Scientist: The surface this binder covers on the ribosomal silencing factor RsfS, from Chloroflexota, spans several strands and the helices and loops beside them. The binder is a 72-residue minibinder.

Target: MFIFVQNKEIILDTGKIARLIVDIAADKKAVDIVLLDIGKVTTLADYFVICEGNSDRQIKSIDEGIRKGLKEKDVKMLYHEGIAKSGWVLIDYGDIIVHIFSPEKREYYQLEALWRDATTLLKML

Starting design: MTPEEREEFEVTLEEAKFDLSFALRLIGSMIRMVENSDGEEDAEEIVEKFLPKIGKFMNIYLEHVKKLIEML

Folding the sequences together gives this model.
Amino acid sequence: MFIFVQNKEIILDTGKIARLIVDIAADKKAVDIVLLDIGKVTTLADYFVICEGNSDRQIKSIDEGIRKGLKEKDVKMLYHEGIAKSGWVLIDYGDIIVHIFSPEKREYYQLEALWRDATTLLKML
Amino acid sequence: MTPEEREEFEVTLEEAKFDLSFALRLIGSMIRMVENSDGEEDAEEIVEKFLPKIGKFMNIYLEHVKKLIEML
Repeated sequence: MFIFVQNKEIILDTGKIARLIVDIAADKKAVDIVLLDIGKVTTLADYFVICEGNSDRQIKSIDEGIRKGLKEKDVKMLYHEGIAKSGWVLIDYGDIIVHIFSPEKREYYQLEALWRDATTLLKML
Repeated sequence: MTPEEREEFEVTLEEAKFDLSFALRLIGSMIRMVENSDGEEDAEEIVEKFLPKIGKFMNIYLEHVKKLIEML
């Protein structure tokens, strides 16, 4: 006896989605890309992806690239906050939150230092 | 207001909104972790870790509000 499965969808786990986001950010020339595992220290998400764009235009390009790439994979965006001109854009995918900073705002907020107990899974300069 | 002053006002307003929103996310996370904690000592440790983070974003929010008031 066998179980017939009519439809099989490609299911991306959260870690693979986070790495896809890193790859898209790198393709859009984001700098200093960091993937943090924060799920053990907070309930905000399982992962943060933190990266930097050197101009308003580049921040928009990174933001749009990530949103387009994840939409193509049927990954639902829950929230999008901030504007490139302010130097901090947040994209909330539930288990993953993406932070795109200008250099000035990254230094100002020092978001990574807030979760020193978190594990850095990947760092790409 | 000049166009440049209006743009600065609008950007500052968006920054204030964002800082407050992020502080609220932190508060929610703290509450959920406290609710799931084992006993009073675990809850106190959670609060001690979260309050400085919440305070940082609340202080930045207030700085932006003061700047907005000065622009009027």

How do they meet?

Colleague: Binder helix 1 crosses the target's strands at E81, W88 and L90 and reaches its loop at T42 and T43. Helix 2 lies against target Y108, Y109, L114 and W115. All structures and outcomes here are computed, with no experiment behind them. Each trial alters the template, meaning the best design so far.

Scientist: Binder D19 hydrogen-bonds to target Y109, and binder F57 rests against target W88, Y109 and L114. I wonder whether D19P with F57D makes a weaker binder.

Colleague: Yes, far weaker in the prediction, which finds no reliable bound arrangement. Proline may disrupt helix 1, and aspartate puts a charge at a hydrophobic patch, so either could be responsible.

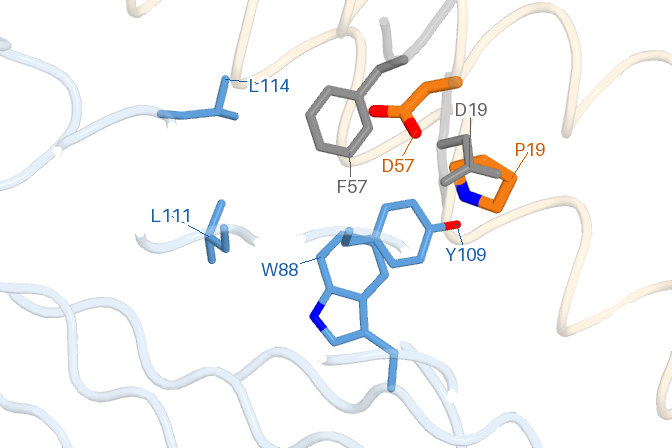
D19P and F57D near target W88, Y109 and L114, with old side chains gray, new ones orange and target residues blue. Only one of the repeated predictions is pictured each time, with dashes for its possible hydrogen bonds; the text goes by what most predictions agree on, which may be fewer bonds.

Scientist: Binder D42 has no stable contact with the target. What would you expect D42E to do to binding, if anything?

Colleague: Probably nothing; the prediction is about level, so the template stays. Glutamate keeps the charge and likewise finds no lasting partner.

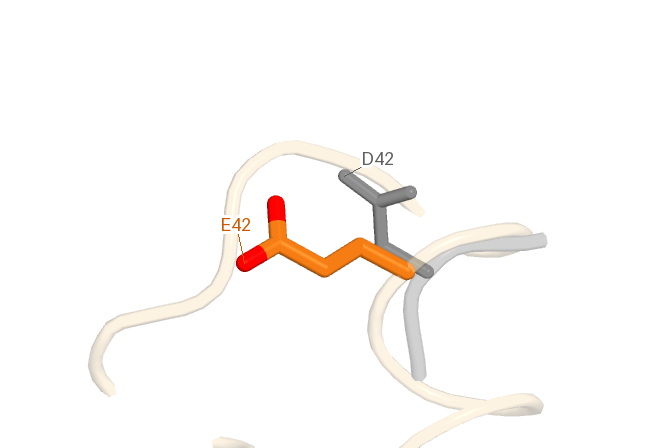
D42E, with no target residue near enough to draw.

Scientist: Binder R32 hydrogen-bonds to target T43. Should I prioritize R32E?

Colleague: No particular reason to; predicted binding is essentially unchanged. Glutamate still touches T43 without that bond, which suggests the bond contributes little.

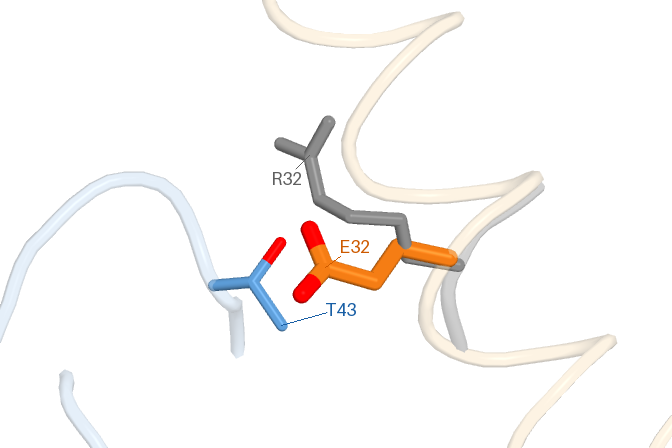
R32E beside target T43.

Scientist: Binder F18 lies against target E81, G82, W88 and L90. Does F18V weaken binding?

Colleague: It is predicted to strengthen it, in fact, and this becomes the template. Valine keeps only E81 and W88, while binder K17 gains a salt bridge to target E81. Removing the ring may let its neighbors settle better, though binder E14 also ends up near that same acid.

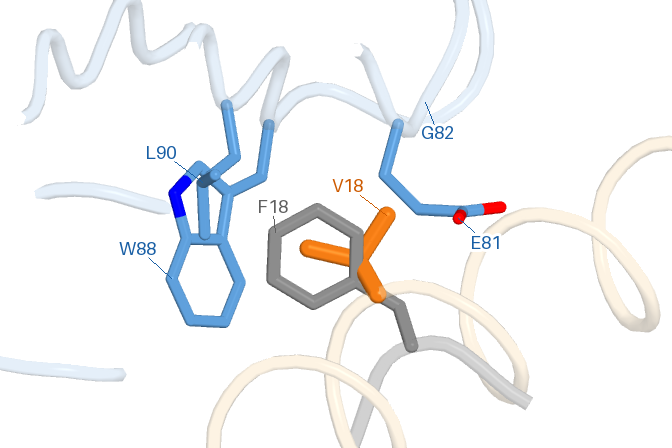
F18V among target E81, G82, W88 and L90.

Scientist: What do you expect from K17Y with F57L, replacing that bridging lysine and the ring against target W88, Y109 and L114?

Colleague: Weaker binding, by the prediction. Tyrosine touches target E81 but cannot form the salt bridge, and leucine no longer reaches target L114. Either loss could matter, even though binder R25 picks up a bridge to E81.

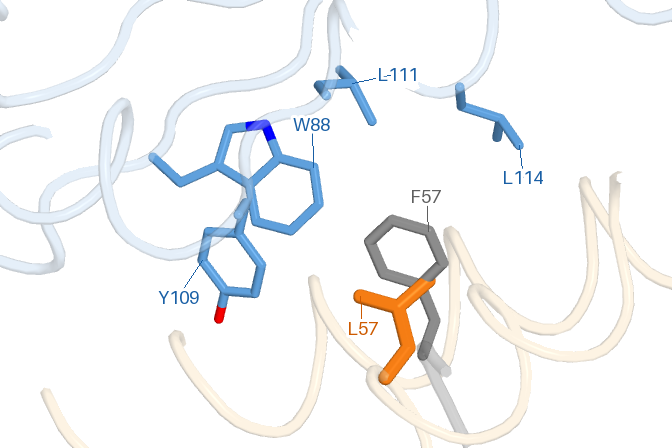
F57L with target W88, Y109, L111 and L114.

Scientist: Binder D19 bonds to target Y109, and binder K56 touches target L114. Should D19Y with K56W be a priority?

Colleague: No, predicted binding falls sharply. Tyrosine still bonds to Y109 and adds target W88, while tryptophan touches Y109 and L114. However, binder F22, F57 and I60 lose contact with target W115, Y109 and Y108, respectively. The large rings may displace existing packing.

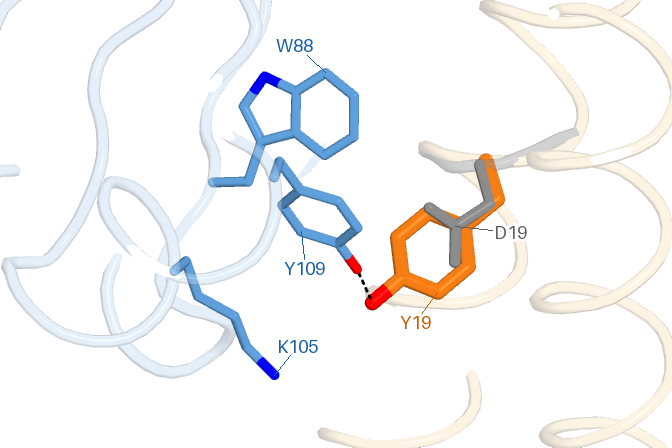
D19Y near target W88, K105 and Y109.

Scientist: Binder I60 sits against target Y108 and Y109. Does I60V make a weaker binder?

Colleague: Not weaker, just about equivalent in the model, so the template keeps isoleucine. Valine reaches both tyrosines, suggesting that the extra carbon is dispensable.

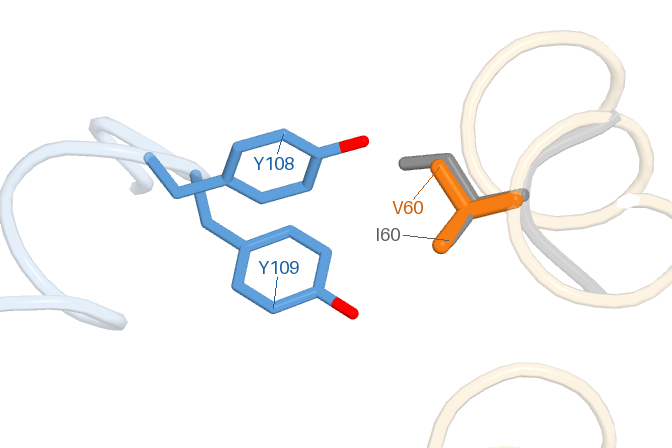
I60V beside target Y108 and Y109.

Scientist: Binder F57 contacts target W88, Y109 and L114, whereas binder H64 only grazes Y109. What would F57M with H64W do?

Colleague: Probably weaken binding greatly, according to the prediction. Methionine loses L114, tryptophan merely brushes target K105, and binder D19 stops packing against Y109. Losing the phenyl ring may loosen this patch, but the two changes aren't separated.

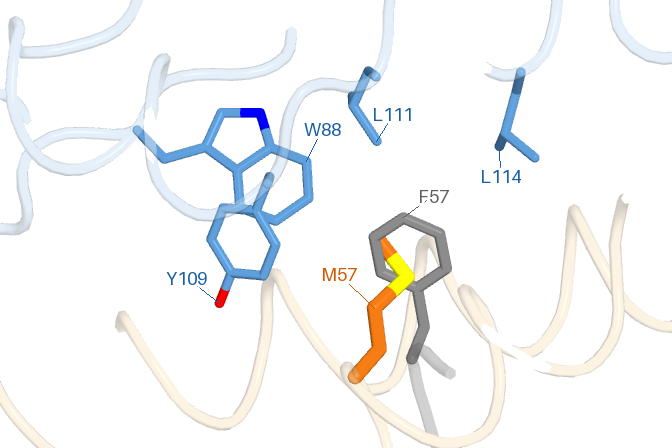
F57M with target W88, Y109, L111 and L114.

Scientist: Back at binder I60, against target Y108 and Y109, should I prioritize I60L?

Colleague: No, deprioritize it; computed binding falls. Leucine touches the same tyrosines, so the contacts don't explain it. Isoleucine and valine both branch next to the backbone, and that shape may fit better.

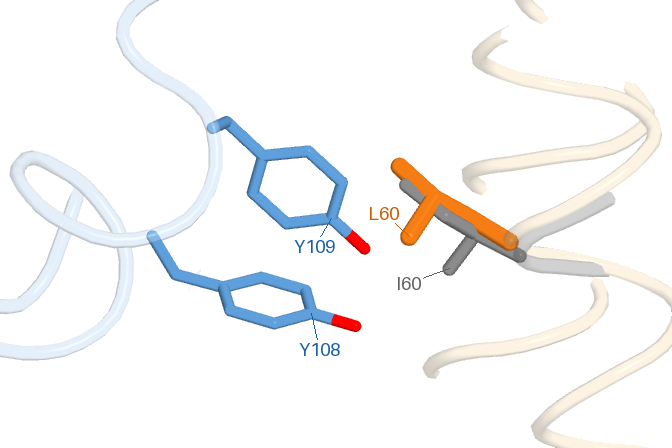
I60L beside target Y108 and Y109.

Scientist: Binder V18 touches target E81 and W88, and binder S29 hydrogen-bonds to the target loop at T42, T43 and L44. Is the binder weaker with V18F and S29D?

Colleague: Yes, it is predicted to be weaker. Phenylalanine regains target G82 and L90, but binder K17 loses its salt bridge. Aspartate bonds to T42 and T43 yet loses some backbone bonding. Undoing the earlier gain at position 18 may be explanation enough, so aspartate's own effect is unclear.

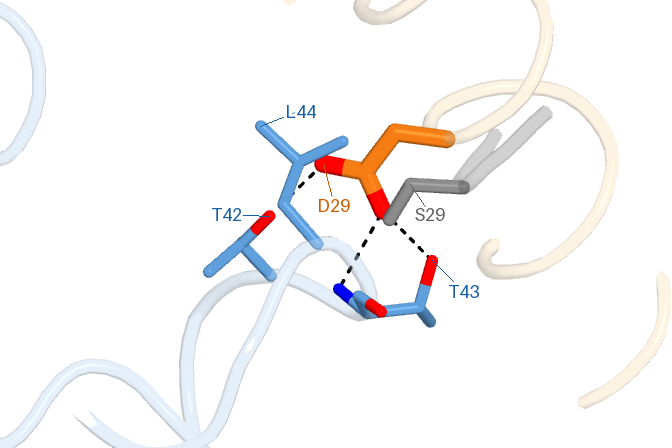
S29D at target T42, T43 and L44.

Scientist: Binder F22 nestles among target L44, F48, W88, L90, H99, L111 and W115, while binder F50 scarcely reaches target T42. What do you expect of F22Y with F50Y?

Colleague: Stronger predicted binding, and both enter the template. Binder Y22 contacts W88 and L111 and hydrogen-bonds to W115, while binder Y50 bonds to T42. Either new hydroxyl could help by giving an aromatic ring a polar partner. Binder K17 loses its salt bridge, so that appears not to be essential.

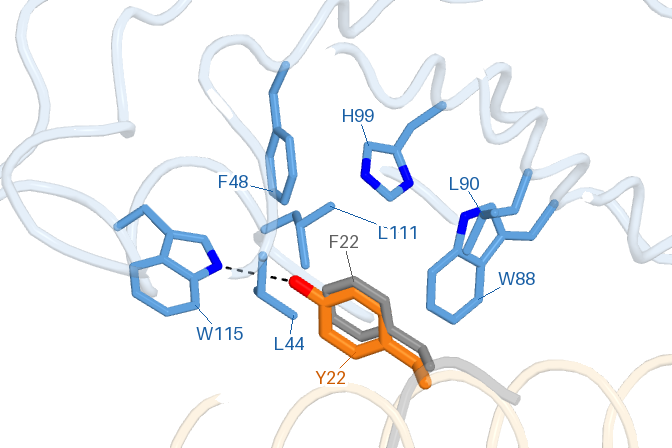
F22Y among target L44, F48, W88, L90, H99, L111 and W115.

Scientist: Binder E14 touches target I83, and binder K56 now bonds to the backbone of target Y109. Should I prioritize E14G with K56R?

Colleague: No, modelled binding drops. Arginine bonds to the backbones of target Y108 and Y109, but glycine gives up I83 and only skims target S86. That loss, or glycine's tendency to destabilize helices, may outweigh the added bonding.

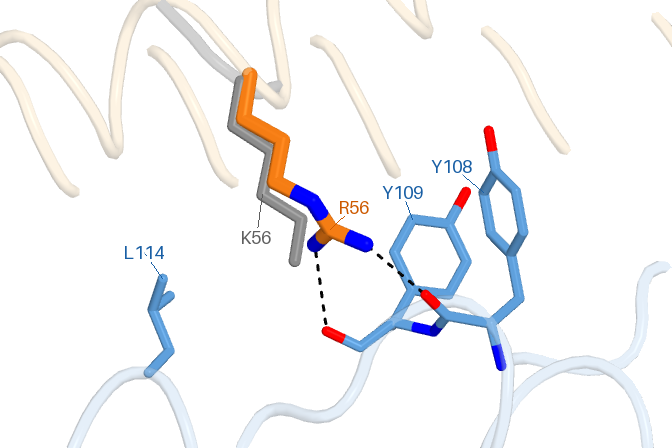
K56R near target Y108, Y109 and L114.

Scientist: Binder S29 bonds to target T42 and T43, and binder I69 has no persistent target contact. I wonder whether S29Y with I69V weakens binding.

Colleague: Yes, by a wide margin in the prediction. Tyrosine trades the loop bonds for contact with target D46 and I97, and binder Y50 loses its bond to T42. Valine remains out of contact, so the likelier cause is a ring too big for serine's place.

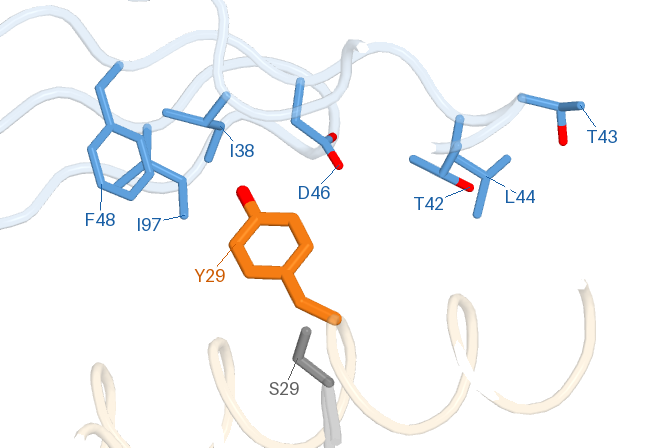
S29Y with target T42, T43, L44, D46 and I97.

Scientist: Binder V18 meets target E81 and W88, and binder F57 meets target W88, Y109 and L114. What would V18H with F57L do to binding?

Colleague: Probably weaken it, the model says. Histidine adds target V89 and a bond to the W88 backbone, but leucine holds only Y109, and binder L26 and K53 lose target W115. Both trials containing F57L fare worse, which casts suspicion on it without isolating it.

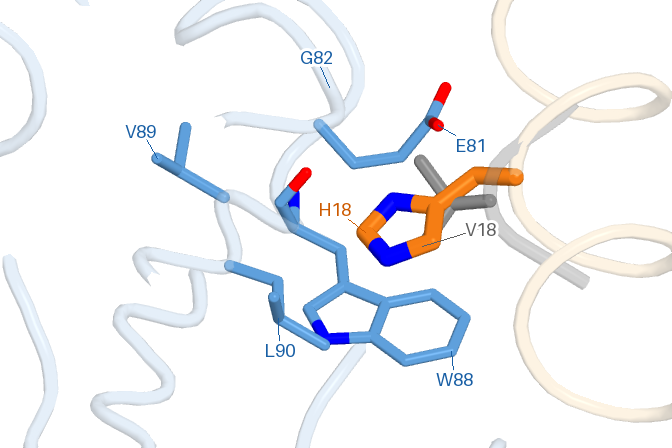
V18H near target E81, W88 and V89.

Scientist: Binder K53 lies along target L114 and W115, next to the patch under binder F57. Are K53E and F57W worth prioritizing together?

Colleague: No, predicted binding falls steeply. Glutamate keeps only L114, while tryptophan keeps target W88 and Y109 but loses L114. A larger ring may fit poorly, and glutamate offers less hydrocarbon for packing than lysine, besides reversing the charge.

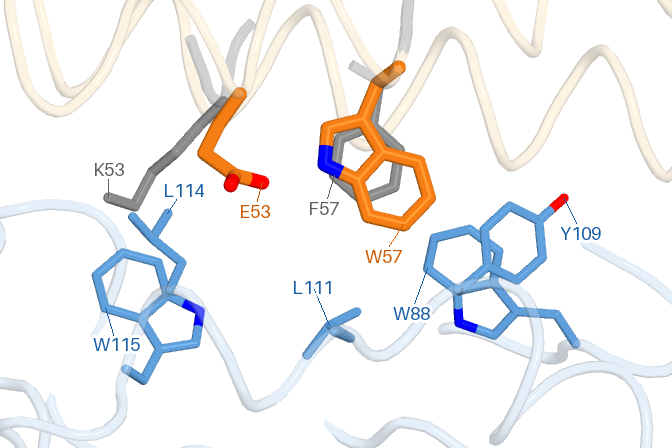
K53E and F57W with target W88, Y109, L114 and W115.

Scientist: Binder Y22 bonds to target W115, and binder R32 to target T43. Does Y22F with R32D make a weaker binder?

Colleague: Not weaker, roughly equivalent as computed, and the template stands. Both bonds go, but phenylalanine contacts target F48, W88, H99, L111 and W115, and aspartate touches T43. Wider packing may make up for the hydroxyl. This hints that F50Y mattered more in the earlier pair.

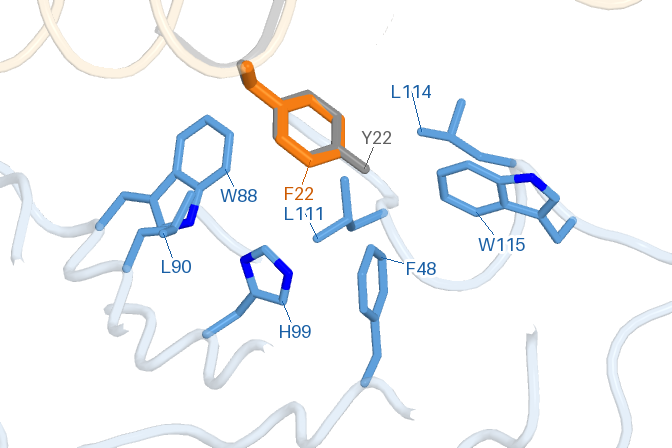
Y22F among target F48, W88, H99, L111 and W115.

Scientist: Binder D19 bonds to target Y109, and binder M33 rests on target T42 and T43. What do you expect from D19F with M33Q?

Colleague: Much weaker predicted binding, with no dependable placement from which to read contacts. Phenylalanine cannot make aspartate's hydrogen bond, but tyrosine kept a bond there and also fared badly. Small size or negative charge may matter, though M33Q could contribute too.

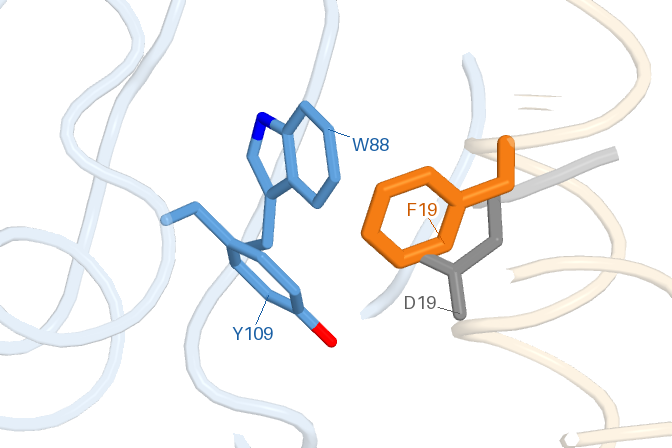
D19F beside target W88 and Y109.

Scientist: Binder V18 touches target E81 and W88, while binder I46 makes no consistent target contact. Should I prioritize V18L with I46V?

Colleague: Yes, predicted binding rises, and this becomes the template. Leucine adds target L90, and binder V46 stays off the interface. Binder Y22 gains target L90 and H99 but loses its bond to target W115, which binder Y50 now touches. Leucine plausibly fills the space without phenylalanine's bulk, although an indirect effect of I46V remains possible.

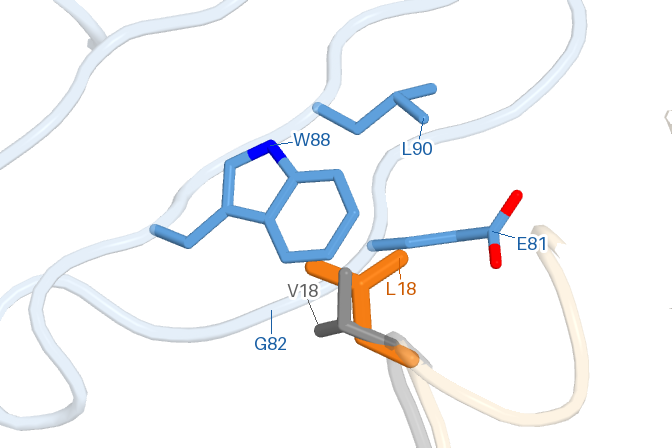
V18L among target E81, G82, W88 and L90.

Scientist: Binder Y22 now sits against target W88, L90, H99 and L111. Does Y22E weaken binding?

Colleague: Yes, the prediction is far weaker. Glutamate retains only W88, probably because a short, charged side chain cannot replace a ring in this largely hydrophobic pocket. A salt bridge from binder K49 to target D117 appears but doesn't compensate.

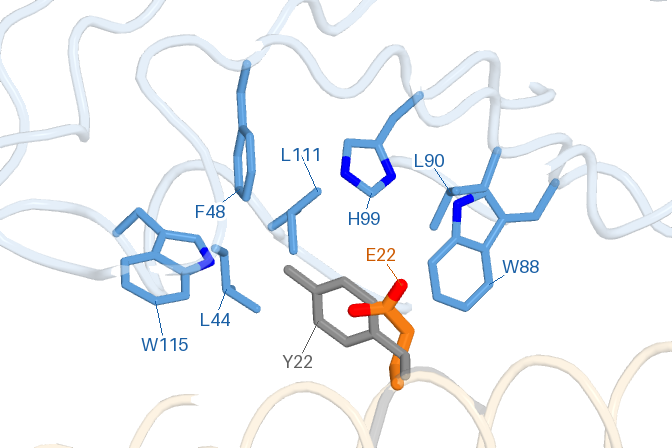
Y22E among target W88, L90, H99 and L111.

Scientist: Which design comes out best overall?

Colleague: The one carrying F18L, F22Y, I46V and F50Y relative to the start. It is predicted to bind far better than the starting design, with a confidently modelled interface.

Final design: MTPEEREEFEVTLEEAKLDLSYALRLIGSMIRMVENSDGEEDAEEVVEKYLPKIGKFMNIYLEHVKKLIEML

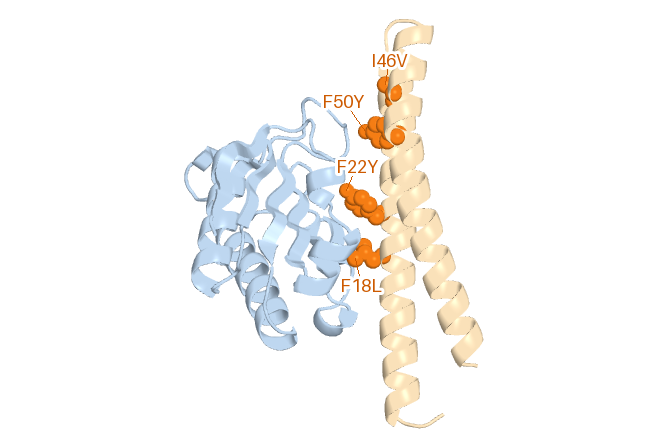
The final complex, with the target pale blue, the binder pale orange and side chains that differ from the start as orange spheres.

Scientist: What does this target want from a binder?

Colleague: The predictions favor well-fitted hydrophobic packing around target W88. On the binder, that means a medium aliphatic side chain at 18, tyrosine or phenylalanine at 22, and phenylalanine at 57 to span target W88, Y109 and L114. Isoleucine or valine suits binder position 60.

Around that core they favor hydrogen bonds from binder D19 to target Y109, from a small serine at 29 to target T42 and T43, and from tyrosine at 50 to T42. Binder positions 19, 29, 50 and 57 change only in pairs, so those preferences are less certain. Positions 32 and 42 tolerate the acidic replacements tried.

The predictions argue against glutamate at 22, phenylalanine at 18 and leucine at 60, and more tentatively against rings at 19 or 29, replacing binder F57, and proline or glycine within helix 1. Extra contacts alone don't promise stronger predicted binding, since a side chain also has to leave its neighbors well placed.